Biochemist: The site on this Zoogloea phage tail assembly protein mixes oily side chains with acidic ones. How does a minibinder cover the first kind without stranding the second away from water?

The target sequence is: MTATTNTTAGKAGSLTTVELDHPITRGETEIRSVQIRKPKAGDLRGVSLSDLFDMKADTVMAVLPRVSTPTLAPHEINQLEVADLFKFSVRLVAVLLPAEAQQEVTQLGLN

The starting binder, 84 residues long, is: SSLLSLMSPRELLALFRAARRFFRKHPEEFGEDIRRDILISLLDHIYMKAKATPDREAEEVLAELEEEAKEDETVARRLRRYRN

Modelled complex:
Amino acid sequence: MTATTNTTAGKAGSLTTVELDHPITRGETEIRSVQIRKPKAGDLRGVSLSDLFDMKADTVMAVLPRVSTPTLAPHEINQLEVADLFKFSVRLVAVLLPAEAQQEVTQLGLN
Amino acid sequence: SSLLSLMSPRELLALFRAARRFFRKHPEEFGEDIRRDILISLLDHIYMKAKATPDREAEEVLAELEEEAKEDETVARRLRRYRN
Repeated sequence: MTATTNTTAGKAGSLTTVELDHPITRGETEIRSVQIRKPKAGDLRGVSLSDLFDMKADTVMAVLPRVSTPTLAPHEINQLEVADLFKFSVRLVAVLLPAEAQQEVTQLGLN
Repeated sequence: SSLLSLMSPRELLALFRAARRFFRKHPEEFGEDIRRDILISLLDHIYMKAKATPDREAEEVLAELEEEAKEDETVARRLRRYRN
């Protein structure tokens, strides 16, 4: 039995949190939700902001390990189901916007 | 490739409106060039998606953009480019 307890990604249902449809297995633990914080300048090194808002998959995957809690490894990101990667892309764009716009954008990812 | 391709024309329009509303309320958060590029890219995706699958949703979304062009010069200018 793989038990995942207390993997902290913030409040359930928060605008900065992604609930995975397909949890990530990490040895004896399981990641079911991931918090995405607003990127700082260093997190965007080598990344076009326009590409990020365009949700280019390579760009999203490059930024994710820099802003995720728990920190996702590249091999874990490479194995994400497309639906979960899309959820991350929506949240990543959402955290670049202020709270009132974040709710509208995050609702797009739930549909 | 762009994950925007997974969104319907209606969803893309909603994202465009949310981004536009944000940029209008908080013009200092992003540079003018970046804001313009983002909004134009979203409009381009809406148009291309609607052309690729010209169903009722696509027609409704394009009609809504034509109405918005009356009060949004960015939309108006981009729609004229699509027609020419």

Structural biologist: We can compare each mutant with the reference, the best design so far. The structures and binding effects are all predictions, not measurements, and may be mistaken.

Biochemist: What do K25R, E29L and D37I do to the binder?

Structural biologist: They lie in helix 1, the following loop and helix 2. The starting binder has no reliable placement, so its contacts are unknown. This mutant is inferior by the score, and its own placement is too uncertain to say why.

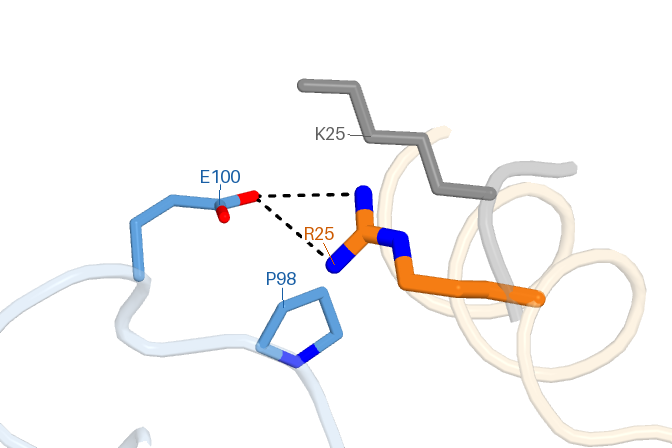
Binder K25R is shown with target P98 and E100; in close-ups the old side chain is gray, the new one orange and target residues blue. In every panel, a dashed line is a polar contact in that particular model; the description keeps to bonds found in a majority of the models.

Biochemist: And L3F, F30L and S41A?

Structural biologist: Two are in loops and the third in helix 2, again without known partners. The score rates the mutant inferior. It finds no dependable pose either.

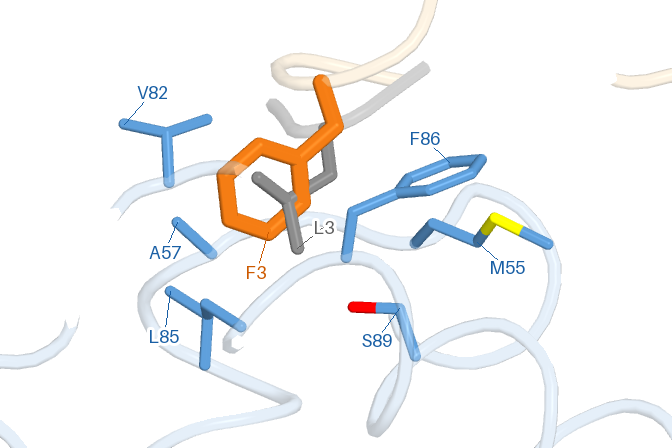
Binder L3F is shown with target M55, A57, L85 and F86.

Biochemist: What about S2G, E11S and L15I?

Structural biologist: These alter the N-terminal loop and helix 1, where the original contacts are unresolved. The result is inferior by the score, with no trustworthy interface to explain it.

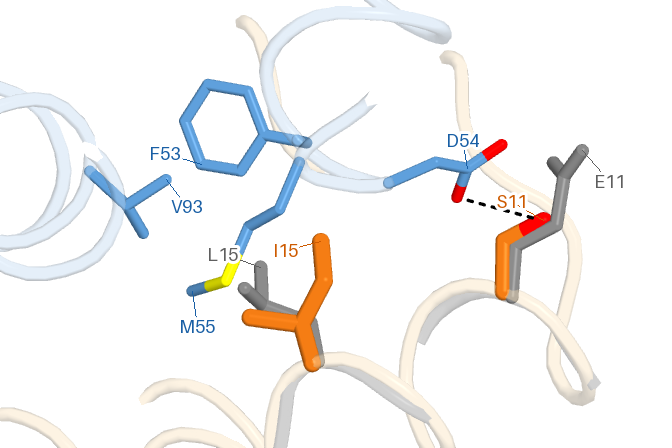
Binder L15I and E11S appear with target F53, D54, M55 and V93, the old binder overlaid on the new pose.

Biochemist: Suppose S2N is the only substitution.

Structural biologist: That loop serine has no established partner. Asparagine is inferior by the score, and the docking stays uncertain.

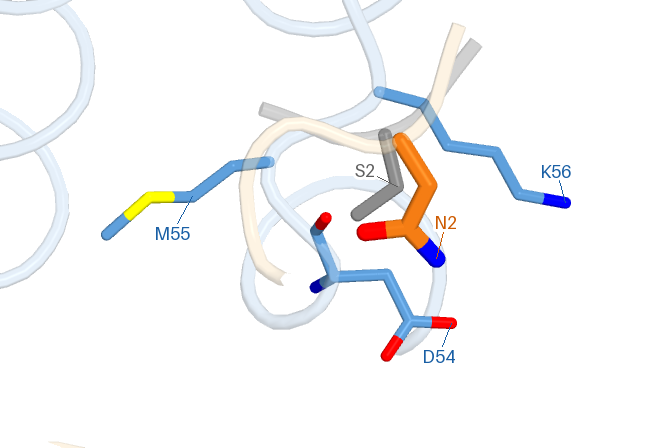
Binder S2N is shown with target D54, M55 and K56.

Biochemist: And an aromatic ring there, S2Y?

Structural biologist: Replacing the same unplaced serine with tyrosine is also inferior by the score. Serine fares better than both larger residues, but no reliable contacts show why.

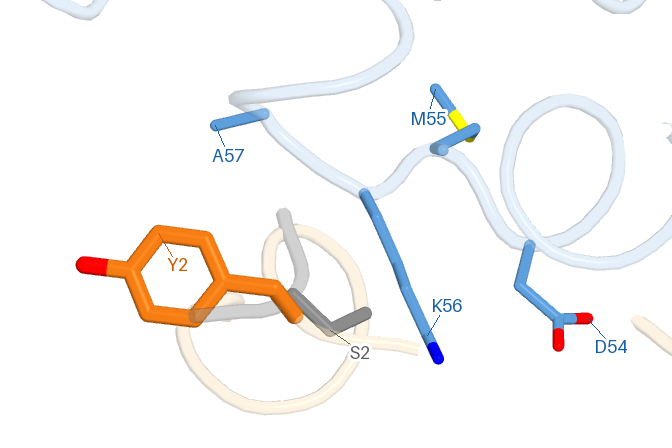
Binder S2Y appears with target D54, M55, K56 and A57.

Biochemist: What does F30Y do?

Structural biologist: It adds a hydroxyl to a ring with no known contacts, in the loop after helix 1. The mutant is superior by the score and becomes the reference. A credible pose emerges, with Y30 against target L49. Tyrosine may suit a partly exposed spot, offering both an oily face and a polar tip.

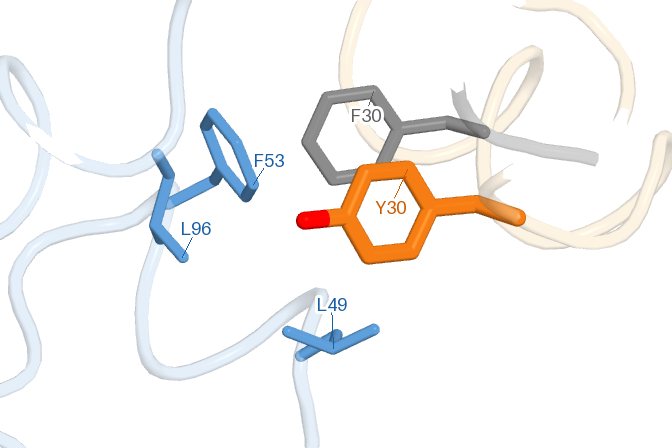
Binder F30Y is shown with target L49, F53 and L96.

Biochemist: How about A18I?

Structural biologist: A18, in helix 1, only grazes target L97, A101 and V105. Isoleucine proves superior by the score and is kept. It rests against target E104 and V105, probably filling space that a methyl group leaves open. Binder I34 also gains contact with target L49.

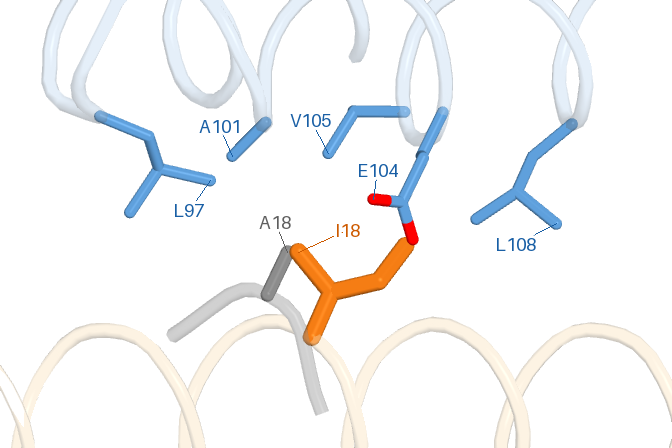
Binder A18I appears with target L97, A101, E104 and V105.

Biochemist: And L15F, A19V and D37E together?

Structural biologist: In helix 1, L15 touches target V105 and L108, while A19 has no consistent partner, nor does D37 in helix 2. By the score this mutant is superior, and all three carry forward. F15 additionally reaches target M55 and V93, V19 meets target F53, and E37 hydrogen-bonds to target S50. Broader hydrophobic burial plausibly outweighs a lost salt bridge between binder E29 and target K38, though no single substitution can take the credit.

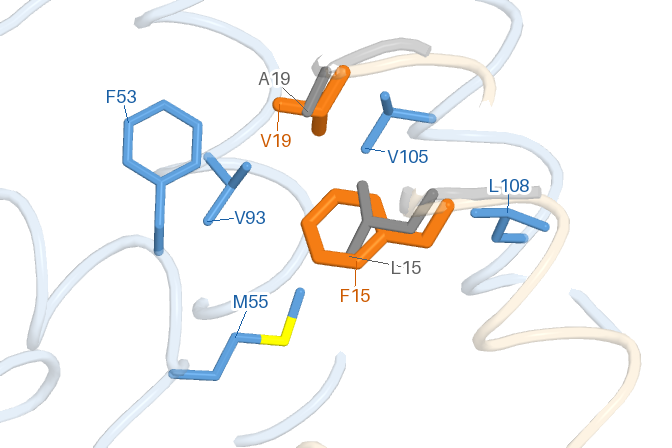
Binder L15F and A19V are shown with target F53, M55, V93, V105 and L108.

Biochemist: What happens with R56P?

Structural biologist: R56 sits in binder helix 3 without a steady target contact. The mutant is about level by the score, so the reference stands. Proline makes no steady contact either, and binder S2 loses its touch on target K56 at no evident cost.

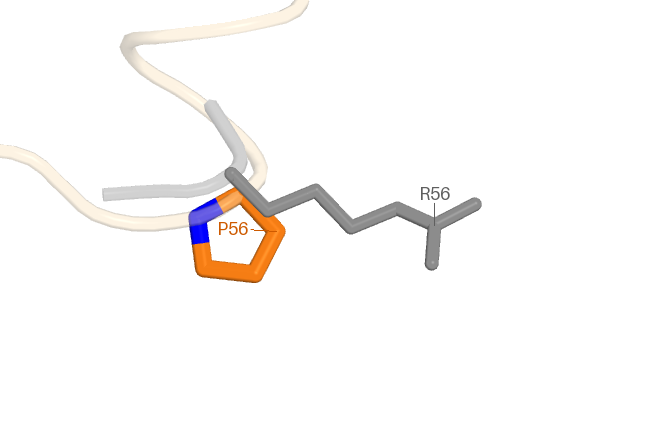
Binder R56P is shown, with no target residue close enough to draw.

Biochemist: And L6Q?

Structural biologist: L6, in the N-terminal loop, leans on target F86. The score is essentially unchanged, and leucine stays. Glutamine still meets F86, perhaps through its methylene groups, and binder M7 picks up target M55.

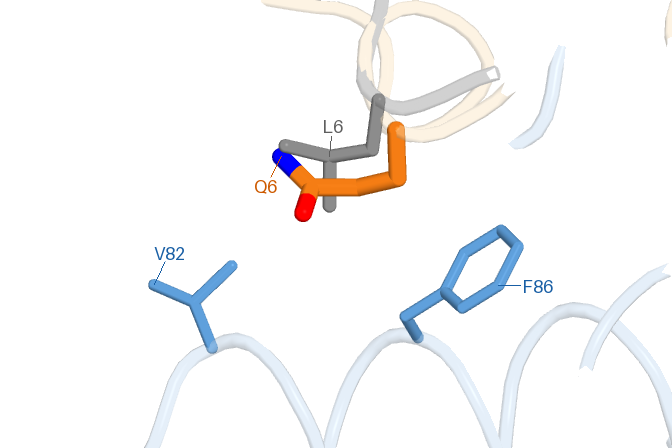
Binder L6Q appears with target V82 and F86.

Biochemist: What of E11L, Y30F and S41E?

Structural biologist: E11 skims target L108 and N111. Y30 touches target L49 and by now hydrogen-bonds to the target's L96 backbone, while S41 hydrogen-bonds to target D54. The combination is inferior by the score. L11 remains peripheral, F30 contacts target L49 and F53 but lacks the hydrogen bond, and E41 brings a negative charge beside D54. The missing hydroxyl or the repulsion could be responsible, despite a new hydrogen bond from binder H45 to D54.

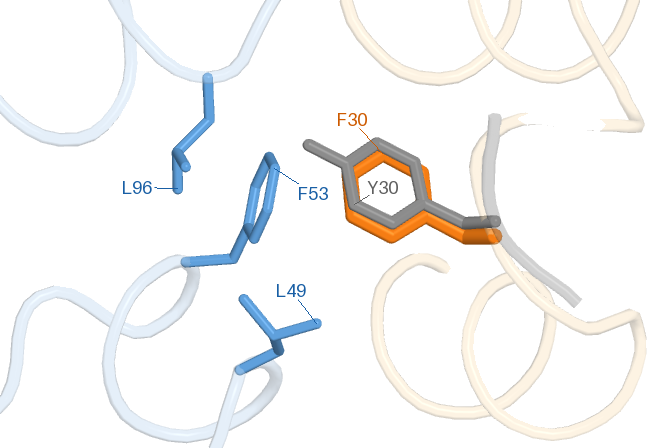
Binder Y30F is shown with target L49, F53 and L96.

Biochemist: How do L4S, F15L and F23Y fare?

Structural biologist: Loop residue L4 lies against target D54 and M55. In helix 1, F15 spans target M55, V93, V105 and L108, and F23 meets target F53. This mutant is far inferior by the score. S4 hydrogen-bonds to the D54 backbone, but L15 keeps only V105 and L108, and Y23 hardly reaches F53. Binder M7 gains target M55 as binder S2 loses target K56. Thinner hydrophobic packing at all three sites is the likely cause.

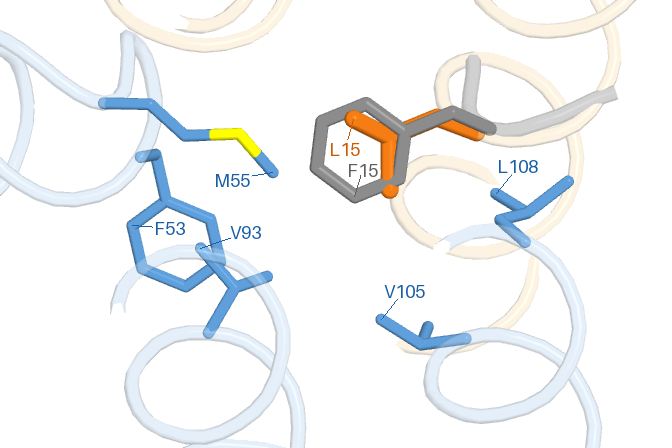
Binder F15L appears with target F53, M55, V93, V105 and L108.

Biochemist: And A14R, F22A and I34D?

Structural biologist: In helix 1, A14 brushes target L108 and F22 covers target P98, E100 and A101. I34, in helix 2, just reaches target L49. The mutant comes out superior by the score and is the new reference. R14 lies along L108, A22 retains P98, and D34 contacts L49. Binder I38 also gains L49, while binder Y30 leaves it and binder S2 leaves target K56. Removing a bulky ring may let the helices settle differently, but the three effects cannot be separated.

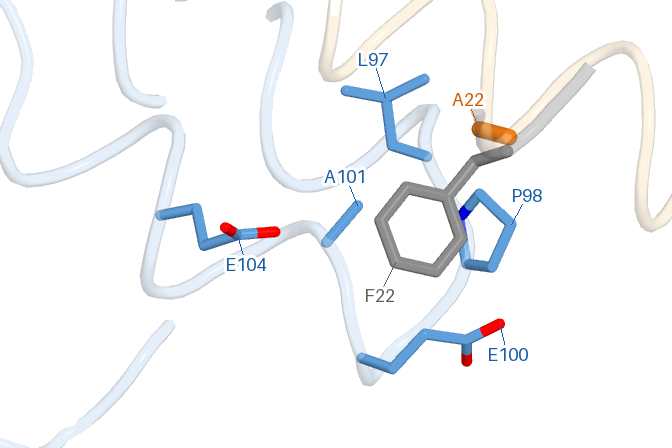
Binder F22A is shown with target P98, E100 and A101.

Biochemist: What about L3I, E11K and A22K?

Structural biologist: L3 makes a backbone-to-backbone hydrogen bond with target M55 and nestles among target A57, L85 and F86. E11 lightly touches target L108 and N111, and A22 sits on target P98. By the score, the result is far inferior. Yet I3 adds packing with target M55 and S89, K11 hydrogen-bonds to the L108 and N111 backbones, and K22 adds target L97. Elsewhere, binder Y30 replaces binder D34 on target L49, and binder H26 loses both P98 and a hydrogen bond to target E100. Perhaps the long K22 displaces H26, though any of the three could be at fault.

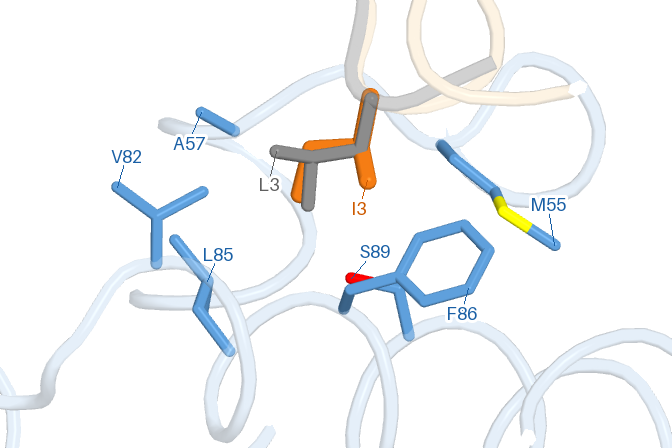
Binder L3I appears with target M55, A57, L85, F86 and S89.

Biochemist: What does E37H do?

Structural biologist: In this reference, E37 only grazes target S50. Histidine is comparable by the score and is not adopted. It touches S50 just as lightly, suggesting that this position now contributes little.

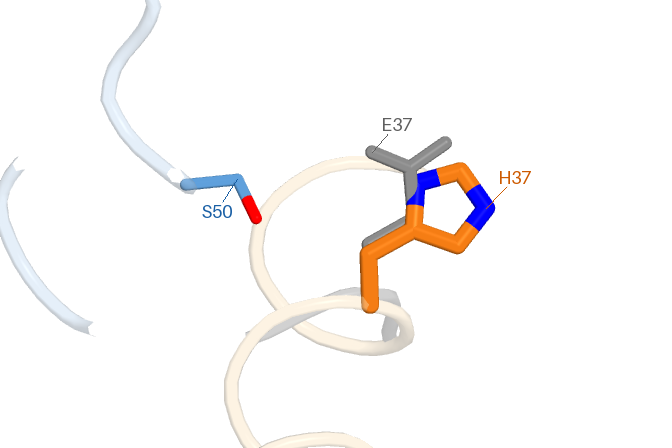
Binder E37H is shown with target S50.

Biochemist: And L4K?

Structural biologist: L4 rests on target D54 and M55. Lysine is inferior by the score, even though it keeps both contacts and forms a salt bridge with D54. An exposed ion pair may not repay the cost of drawing a charge out of water beside methionine.

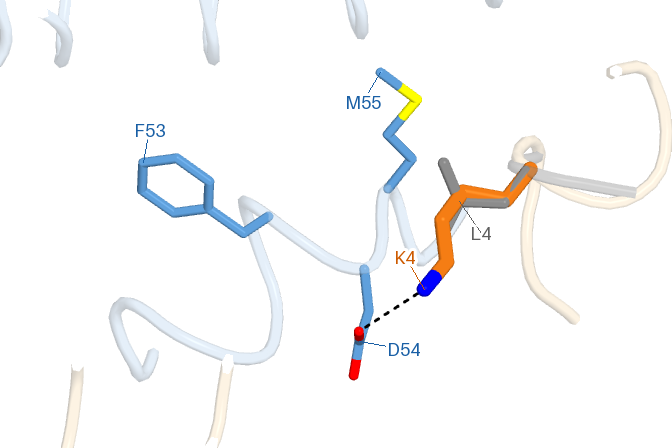
Binder L4K appears with target F53, D54 and M55.

Biochemist: How about E11Q, K25E and S41G?

Structural biologist: E11 has glancing contact with target L108 and N111, as K25 does with target E100, and S41 hydrogen-bonds to target D54. The score hardly moves, so the reference holds. Q11 gains a hydrogen bond to the L108 backbone, E25 puts like charge near E100, and G41 gives up the bond to D54. These effects may be small or may cancel.

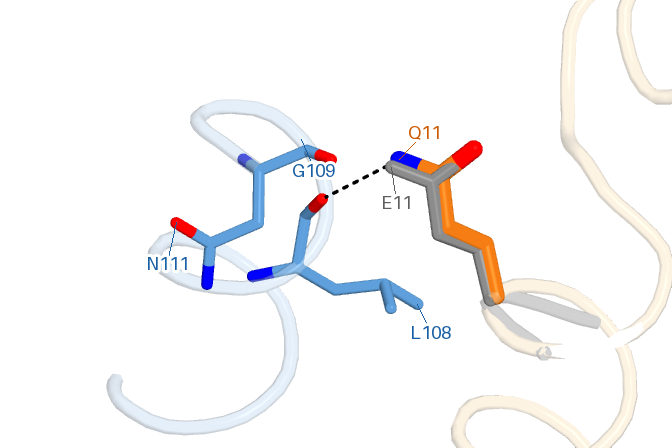
Binder E11Q is shown with target L108, G109 and N111.

Biochemist: And S1N, L6M and I18V?

Structural biologist: S1 pairs its backbone with that of target A57, L6 touches target F86, and I18 meets target A101, E104 and V105. The mutant roughly ties by the score and is not kept. N1 preserves the backbone bond, M6 adds target V82, V18 holds the same partners, and binder E11 settles against target L108. These conservative substitutions probably do much the same jobs.

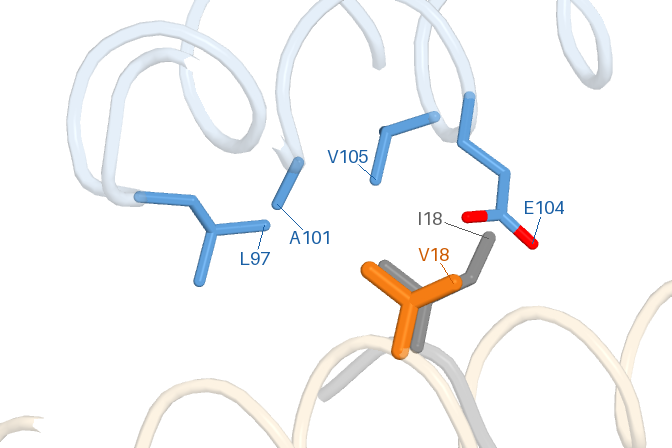
Binder I18V appears with target L97, A101, E104 and V105.

Biochemist: Which design is best overall?

Structural biologist: The one carrying A14R, L15F, A18I, A19V, F22A, F30Y, I34D and D37E. It is far superior to the start by the score, and its interface is predicted with confidence.

Its sequence is: SSLLSLMSPRELLRFFRIVRRAFRKHPEEYGEDDRREILISLLDHIYMKAKATPDREAEEVLAELEEEAKEDETVARRLRRYRN

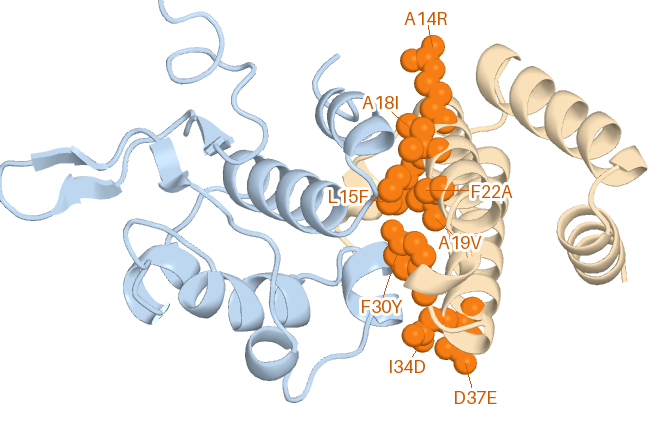
The whole final complex shows the target in pale blue and the binder in pale orange, with side chains that differ from the start as orange spheres.

Biochemist: So what does this target want from a binder?

Structural biologist: The predictions favor a hydrophobic face on helix 1: an aromatic F15 across target M55, V93, V105 and L108, a branched aliphatic residue at 18 against target V105, and V19 on target F53. In helix 2, I38 covers target L49, S50 and F53. The binder's N-terminal loop pairs with the target backbone, laying L3, L6 and M7 on target F86 and L4 on target M55.

Around that core, the modelled interface is polar. Binder Y30 bonds to the target's L96 backbone, and binder R21, H26 and S41 engage target E104, E100 and D54, respectively. Of the retained substitutions, only F30Y and A18I show their benefit in isolation.

The predictions argue against lysine at binder position 4 and, in the starting design, asparagine or tyrosine at 2. Grouped substitutions suggest, less firmly, avoiding a smaller residue at 15, a bulky one at 22, loss of the hydroxyl at 30 and an acid at 41. An extra salt bridge or hydrogen bond does not by itself ensure better predicted binding.